The antibody Fv in this run covered a helical surface of a CHASE3 domain-containing protein from Cytobacillus praedii, where acidic and basic side chains lay among hydrophobic ones. All structures and outcomes described here were predicted by computation, and none was measured.

Target sequence: MTGTPVCWTKMFKSFLSFKDFKEDLMIESDGIRGYLLSGDSIYLTDYDMARKRLHQRIEELMKTTVDNDAKQIVTELRNLHTNFEDISDSAIKFKITNNEAS

Starting design: VH: EVQLLESGGGLVQPGGSLRLSCAASGFTISPYGMSWVRQAPGKGLELVSDIRSKPLGYATYYSDSVKDRFTISRDDSKNTLYLQMNSLRAEDTAVYYCTVKESGYFAYWGQGTLVTVSS VL: DIQLTQSPSSLSASVGDRVTITCRASQSVSVSSVHFLHWYQQKPGKAPKLLIYRADSLQSGVPSRFSGSGSGTDFTLTISSLQPEDFATYYCQHDLSYPYTFGGGTKVEIK

Structure prediction before any mutation:
Amino acid sequence: MTGTPVCWTKMFKSFLSFKDFKEDLMIESDGIRGYLLSGDSIYLTDYDMARKRLHQRIEELMKTTVDNDAKQIVTELRNLHTNFEDISDSAIKFKITNNEAS
Amino acid sequence: EVQLLESGGGLVQPGGSLRLSCAASGFTISPYGMSWVRQAPGKGLELVSDIRSKPLGYATYYSDSVKDRFTISRDDSKNTLYLQMNSLRAEDTAVYYCTVKESGYFAYWGQGTLVTVSS
Amino acid sequence: DIQLTQSPSSLSASVGDRVTITCRASQSVSVSSVHFLHWYQQKPGKAPKLLIYRADSLQSGVPSRFSGSGSGTDFTLTISSLQPEDFATYYCQHDLSYPYTFGGGTKVEIK
């Protein structure tokens, strides 16, 4: 009935990290959307700061997550975020350059 | 441990062909863009070709110096990147590095494979 | 094409020195606070290694003596206290638009 103290501690750290991850993902997504819709550079500041925090949080989750199923979930979140960043950066580059060199 | 291992380099005459392979281990390439970057002896770095991930349509880029002669491809089920090099020229002589991109920067690099094009 | 000009092309320094390397782009590689400029280290006979991405973000596993700054067309890589293992060639690279290009490199040598 009682779990080990180490198991409970790592579960709580993982839960807190997922909550912070979700918050930063929402800020990042809202920032890029706001920039693409309005052209207002303040949204890019929000995007970039949240993106930097997400990179750090993903690294923290990869280091602190010991359960294999949870590690797989963290890996999937990292993969989705990698694709999201690539798409977001491409949209920013397209918006300001309007011509990619060929 | 994250590792990229290139193979397929060697000595070839002008006009010849080579196929480079890059086997990835310790991670899955599928979510990442992949690239070939080359370095001629004693020279700087040049992007040769990019291929995007599946969600980005496997879109490709080729530098003007290799366009229509080189073909980049990937097989995510084998965790492997390829470069088919045709109509090789002396100026293609270089160490060819396999790289993993995070967005548009080259986060991880293999140790490279030497391609020498010499008559 | 966006050209990246590094300076100096080479420098000599002693262990413990503060080293500063600059990279100038022929046009801005920044969109507001988003900087499409990155730094790599290459030791002789080895592959390049990413140090700094997006101008100022330290790659995982890179010592904190490395830092980056700058915006627009002017960027700086700083090594706060040079160590024996830091003698290498350093490259900047942009990804604002294709072709993604590299600077010509800065060779850091032992004095």
């Amino acid at each position: 009935m009682t779990g080990t103290p180490v198991c409970w501690t790592k579960m709580f750290k993982s839960f807190l990290s997922f909550k912070d991850f979700k918050e930063d993902l929402m800020i990042e997504s809202d920032g890029i959307r706001g920039y693409l819709l309005s052209g207002d550079s303040i949204y890019l500041t929000d995007y970039d700061m949240a993106r930097k925090r997400l990179h750090q949080r993903i690294e923290e989750l990869m280091k602190t997550t010991v359960d294999n199923d949870a590690k797989q979930i963290v890996t999937e979140l990292r993969n989705l975020h990698t694709n999201f960043e690539d798409i977001s950066d491409s949209a920013i580059k397209f918006k300001i350059t309007n011509n990619e060199a060929s | 441990e994250v590792q990229l291992l290139e193979s397929g380099g060697g000595l070839v005459q002008p006009g010849g062909s080579l196929r480079l392979s890059c086997a990835a281990s310790g991670f899955t390439i599928s979510p990442y863009g992949m690239s070939w970057v080359r370095q001629a002896p004693g020279k700087g770095l040049e992007l040769v070709s990019d291929i995007r991930s599946k969600p980005l349509g496997y879109a490709t880029y080729y530098s003007d110096s290799v366009k229509d002669r080189f073909t980049i491809s990937r097989d995510d089920s084998k965790n492997t990147l390829y470069l088919q090099m045709n109509s090789l020229r002396a100026e293609d002589t270089a160490v060819y590095y396999c790289t993993v991109k995070e967005s548009g920067y080259f986060a991880y690099w293999g140790q490279g494979t030497l391609v020498t094009v010499s008559s | 094409d966006i050209q990246l000009t590094q300076s100096p092309s080479s420098l000599s320094a002693s262990v413990g020195d503060r080293v500063t390397i600059t990279c100038r782009a022929s046009q801005s590689v920044s969109v507001s606070s988003v900087h499409f400029l990155h730094w790599y280290q290459q030791k002789p006979g080895k592959a390049p290694k990413l140090l700094i991405y997006r101008a100022d973000s330290l790659q995982s596993g890179v010592p904190s003596r490395f830092s980056g700054s700058g915006s627009g067309t002017d960027f700086t890589l700083t090594i706060s206290s040079l160590q024996p293992e830091d003698f290498a060639t350093y490259y900047c690279q942009h990804d604002l638009s294709y072709p993604y290009t590299f600077g010509g490199g800065t060779k850091v040598e032992i004095k």

Numbering runs sequentially along each chain, not by an antibody scheme. Binder residues are marked heavy or light, and all others are the target's. At the start, the heavy loops lay along N79 to S90, while the light loops reached L44, I92, I96 and several charged residues. Each mutant was made from the best design so far.

The first mutant, light F36M, replaced a CDR-L1 ring that rested against D89, I92 and K93. Relative to the starting design, it was predicted to weaken the association with the target. Methionine touched only K93, and light R54 lost its salt bridge to D48, changes that together may explain the drop. The mutation was discarded.

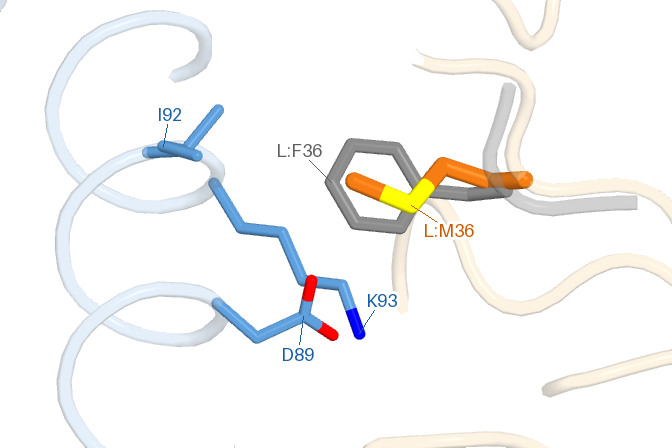
Light F36M beside D89, I92 and K93, with the old side chain in gray, the new one in orange and target residues in blue. Only one of the repeated predictions is pictured each time, with dashes for its possible hydrogen bonds; some don't hold up in repeat predictions, and the text doesn't count them.

In heavy E102L + light S33V, the CDR-H3 glutamate had no stable contact, and the CDR-L1 serine only grazed L44, T45 and D48. This mutant's predicted affinity rose above that of the starting design. The leucine brushed T82, the valine settled against D48, and light Y53 gained a hydrogen bond to H55. A snugger fit, or one less negative charge near an acidic helix, may have helped. The mutations were not tested separately, and both were kept.

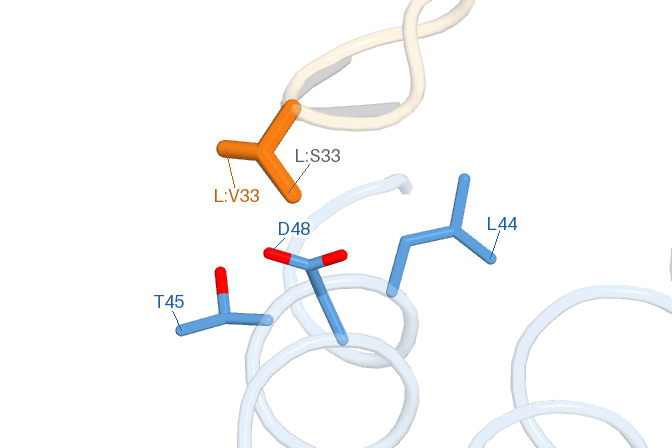
Light S33V with L44, T45 and D48.

Light D95S + L96H changed CDR-L3, where the aspartate held K93 by a salt bridge and a backbone hydrogen bond, and the leucine lightly touched K93 and I96. The best design so far was expected to remain much the better binder. The mutant could not be placed reliably on the target. Losing the charge pair was a plausible cause, though the histidine could also have contributed. Neither mutation was kept.

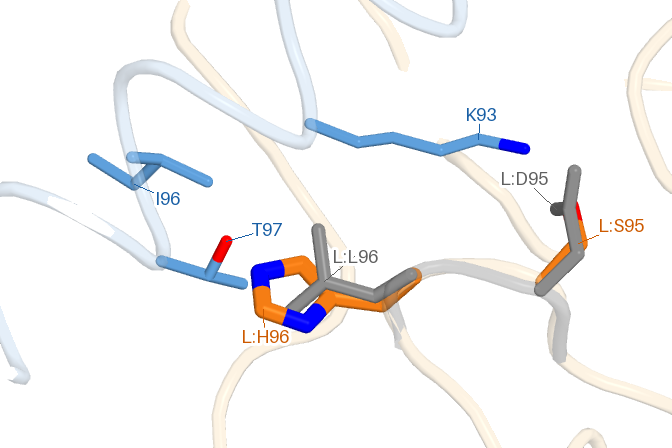
Light D95S + L96H, laid onto the earlier design's pose, with K93, I96 and T97.

Heavy Y32K + light D95Q replaced the same aspartate and a CDR-H1 tyrosine that hydrogen-bonded to N79 and leaned on T82. The pair greatly weakened the modelled association and was dropped. Again the binding position was uncertain. Glutamine, like serine, cannot form a salt bridge with K93, so the two mutants pointed to light D95, although neither isolated it.

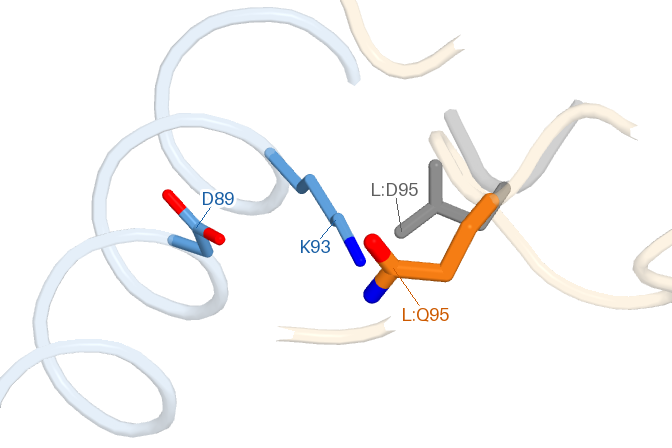
Light D95Q, laid onto the earlier design's pose, with D89 and K93.

Light S60Y changed a CDR-L2 serine that hydrogen-bonded to E59. Its computed affinity climbed above that of the best design so far. The tyrosine lay against H55, I58, E59, M62 and R78, probably burying surface that serine was too short to cover. The heavy chain shifted too: heavy P31 and Y32 lost their hold around N79 and T82, while heavy S103 gained hydrogen bonds to D86 and K93. The mutation was carried forward.

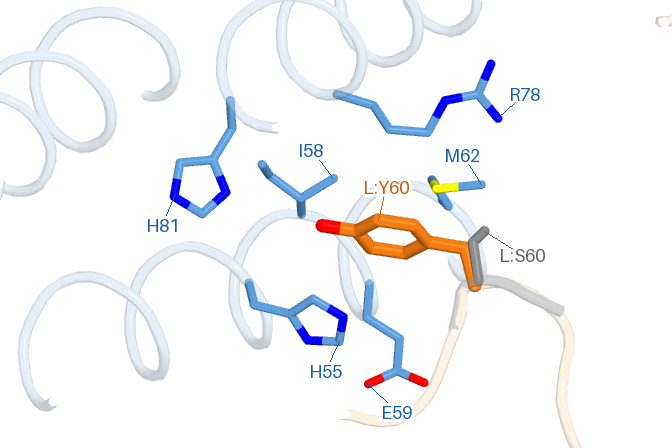
Light S60Y, with the old binder laid onto the new pose, among H55, I58, E59, M62 and R78.

Light F36Y + Y60F added a hydroxyl to the ring facing D89, I92 and K93, and removed one from the ring in the H55 patch. The best design so far was predicted to stay the better binder. Light Y36 hydrogen-bonded to D89 but left I92, and light F60 touched only E59 and K63. The hydroxyl at light 60 may have helped seat that ring, but either mutation could have been responsible. Both were discarded.

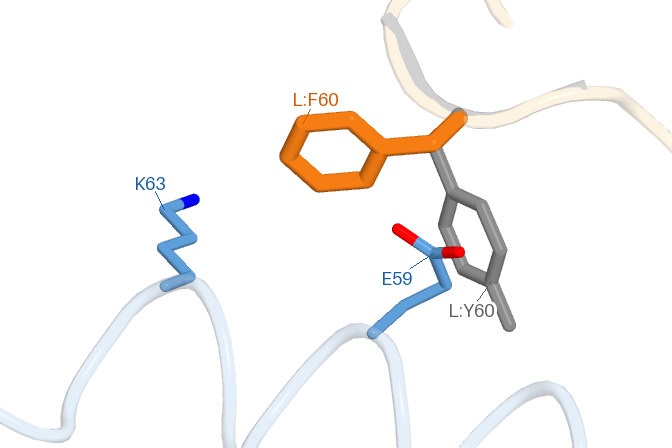
Light Y60F, with the old binder laid onto the new pose, beside E59 and K63.

Heavy L56M + light S57T altered a CDR-H2 leucine that by then had no lasting contact and a CDR-L2 serine hydrogen-bonded to R51. The pair strengthened the predicted association. Threonine kept the hydrogen bond and added contact with H55, presumably through its extra methyl group, while methionine stayed clear of the target. That made threonine the likelier contributor, without proving it. Both were carried forward.

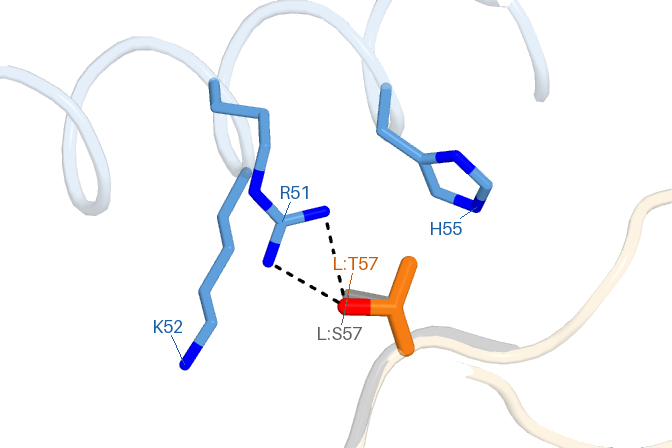
Light S57T with R51, K52 and H55.

Heavy P55N + light D56S replaced a CDR-H2 proline that was off the interface and a CDR-L2 aspartate salt-bridged to K52. Predicted affinity stayed about level with the best design so far. Asparagine found no partner, and serine just brushed K52. The salt bridge apparently contributed little, as is common for exposed charge pairs. The mutant was not adopted.

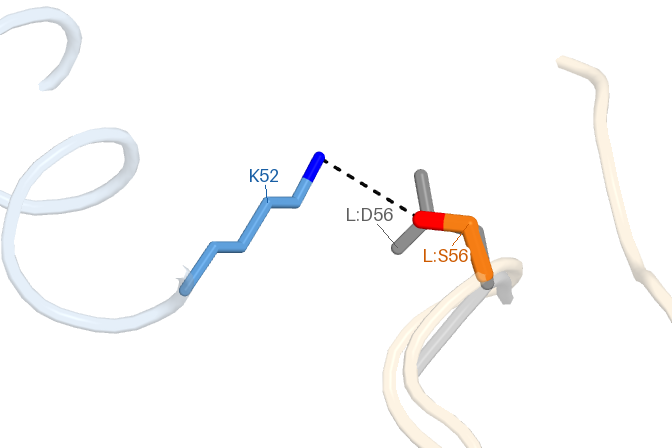
Light D56S beside K52.

Light V33K + V34K changed CDR-L1 valines, the first against D48 and the second against L44, Y47 and I92. The best design so far was expected to be the better binder by a wide margin. Light K33 only skimmed T45, while light K34 formed a salt bridge with D89 and kept I92 but left L44 and Y47. The new charge pair probably could not repay the loss of close nonpolar contact. The valines stayed.

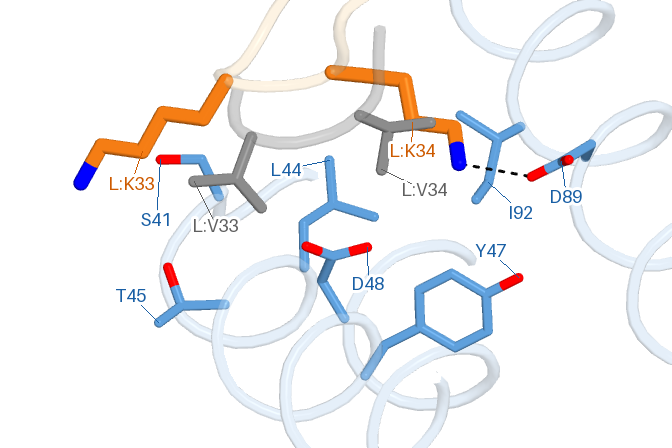
Light V33K + V34K with L44, T45, Y47, D48, D89 and I92.

Light F36E + R54Q replaced the ring on D89, I92 and K93 and a CDR-L2 arginine. That arginine formed salt bridges with D48 and D89 and hydrogen bonds with Y47 and the E85 backbone, but sat near the like-charged R51. The modelled association was essentially unaltered. Glutamate touched K93, uncomfortably close to D89, and glutamine hydrogen-bonded to R51 and D89. Relief of the repulsion from R51 may have offset the losses, though the contacts did not fully explain the tie. Neither mutation was kept.

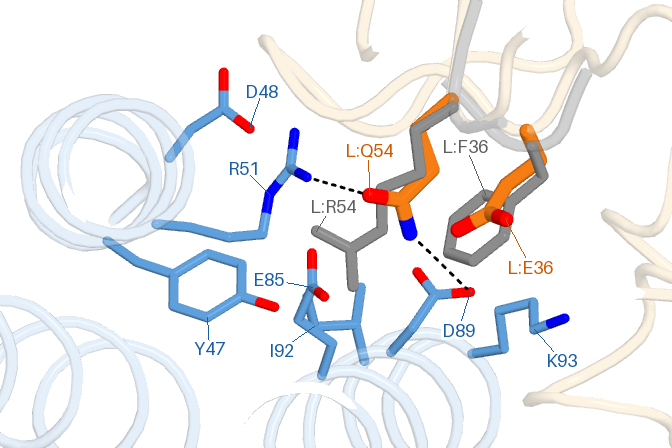
Light F36E + R54Q with Y47, D48, R51, E85, D89, I92 and K93.

In heavy G104A + light Y60Q, the CDR-H3 glycine had grazed K93, and the tyrosine had covered its patch while hydrogen-bonding to H55. Computed affinity sank far below that of the best design so far. Glutamine made only a hydrogen bond to R78, alanine had no stable contact, and neighboring heavy S103 let go of D86, D89 and K93. Both the uncovered patch and a disturbed CDR-H3 could have mattered. The pair was dropped.

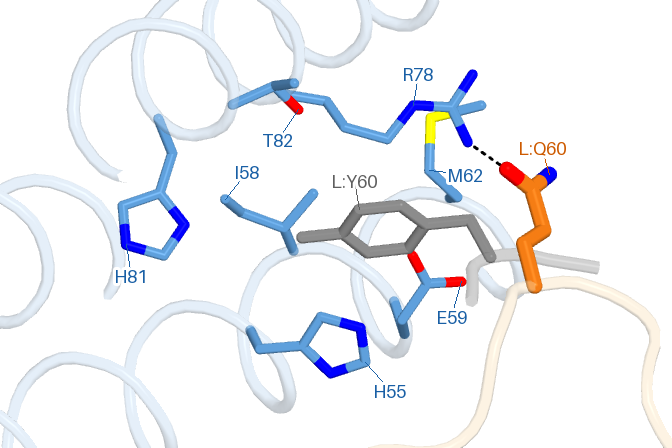
Light Y60Q with H55, I58, E59, M62 and R78.

Heavy Y32E changed a tyrosine that now only skimmed N79 and N83. The mutant was predicted to roughly match the best design so far as a binder. Glutamate did not engage the target, and heavy S103 traded its K93 hydrogen bond for one to D89. The position seemed to have become peripheral, and the mutation was not adopted.

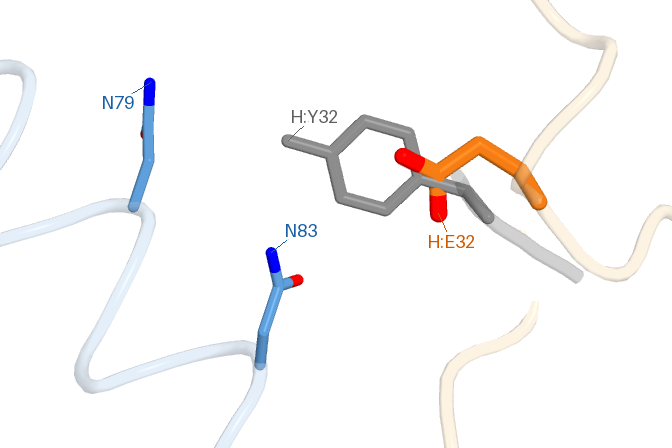
Heavy Y32E near N79 and N83.

Heavy S103R + light D56W replaced the CDR-H3 serine that met D86, D89 and K93, and the aspartate paired with K52. The predicted association weakened sharply. Arginine gained a salt bridge to E85 and a hydrogen bond to the T82 backbone but lost K93, and tryptophan made no stable contact. These contacts did not account for so large a drop. Since serine had been tolerated at light 56, added bulk at either site was a better suspect than the missing K52 bridge. Both mutations were discarded.

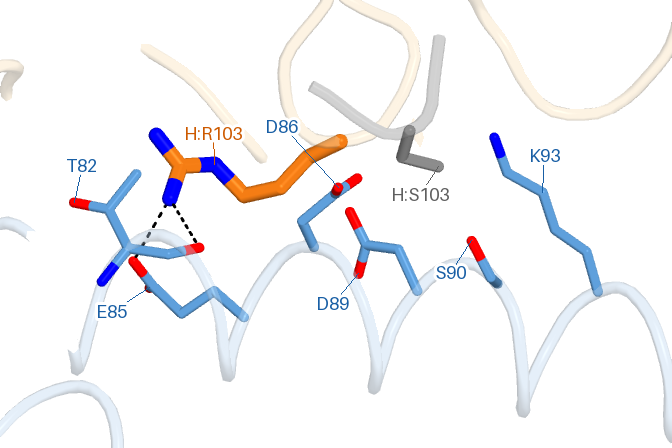
Heavy S103R with T82, E85, D86, D89 and K93.

Light D56W + Y60N changed the K52 partner together with the tyrosine on the H55 patch. Expected affinity fell far below that of the best design so far. Tryptophan again found no partner, and asparagine touched only E59. Heavy P31 and Y32 regained their earlier contacts while heavy S103 lost its hydrogen bonds, suggesting that the tyrosine had helped set the whole pose. The tryptophan may have added to the loss, and neither was kept.

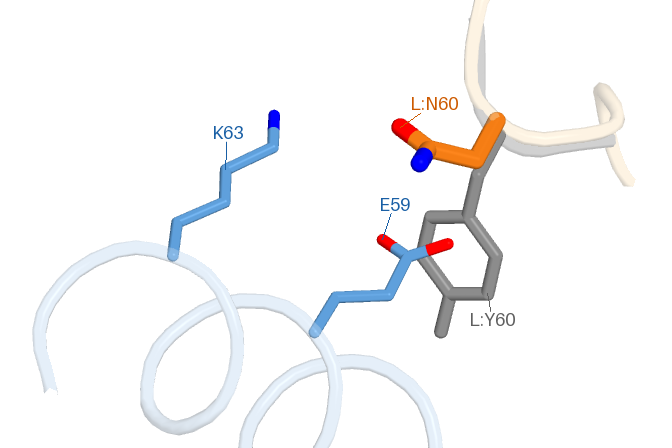
Light Y60N, with the old binder laid onto the new pose, beside E59 and K63.

Heavy Y32H + light Y60S changed the tyrosine skimming N79 and N83 and returned the tyrosine on the H55 patch to serine. The best design so far was predicted to remain much the better binder. Histidine made only glancing contacts, and serine just hydrogen-bonded to E59. Because heavy 32 had tolerated glutamate, the vacated patch was the likelier cause. The pair was dropped.

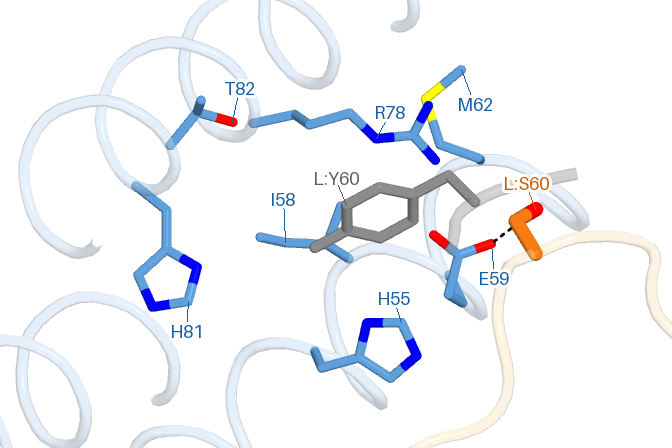
Light Y60S with H55, I58, E59, M62 and R78.

The overall best design carried heavy L56M + E102L and light S33V + S57T + S60Y. It was predicted to bind far better than the start, with a confidently modelled interface.

Final design: VH: EVQLLESGGGLVQPGGSLRLSCAASGFTISPYGMSWVRQAPGKGLELVSDIRSKPMGYATYYSDSVKDRFTISRDDSKNTLYLQMNSLRAEDTAVYYCTVKLSGYFAYWGQGTLVTVSS VL: DIQLTQSPSSLSASVGDRVTITCRASQSVSVSVVHFLHWYQQKPGKAPKLLIYRADTLQYGVPSRFSGSGSGTDFTLTISSLQPEDFATYYCQHDLSYPYTFGGGTKVEIK

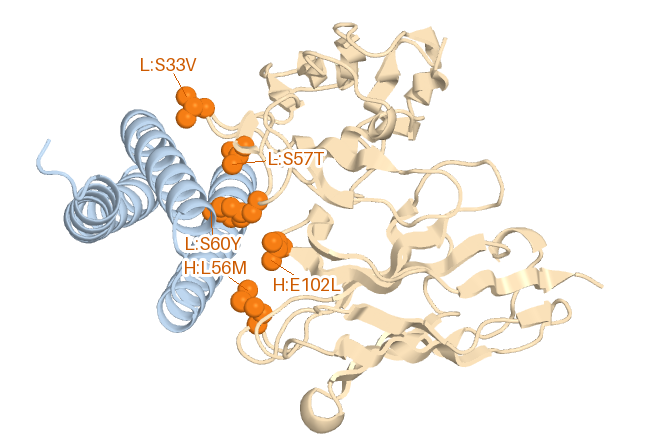
The whole final complex, with the target in pale blue, the binder in pale orange and side chains that differ from the start as orange spheres.

The predictions favored an interface carried mainly by the light chain. The clearest preference was for tyrosine at light 60, covering H55, I58, E59, M62 and R78; every mutant that replaced it fared worse. With less certainty, since these mutations came in pairs, they favored aspartate at light 95 for K93, compact nonpolar residues at light 33 and 34 over D48, L44, Y47 and I92, and threonine at light 57 between R51 and H55. In CDR-H3, leucine at heavy 102 followed by the small serine and glycine suited the helix from T82 to K93.

Phenylalanine at light 36 was preferred to methionine, though it and light R54 could be exchanged together for glutamate and glutamine at no clear predicted cost. Heavy 32, heavy 55 and light 56 also tolerated some change. The predictions argued against lysines at light 33 and 34, and against mutants carrying bulky residues at heavy 103 or light 56. On this surface, an added salt bridge was no guarantee of better predicted binding, and the gains came with closer packing by uncharged side chains.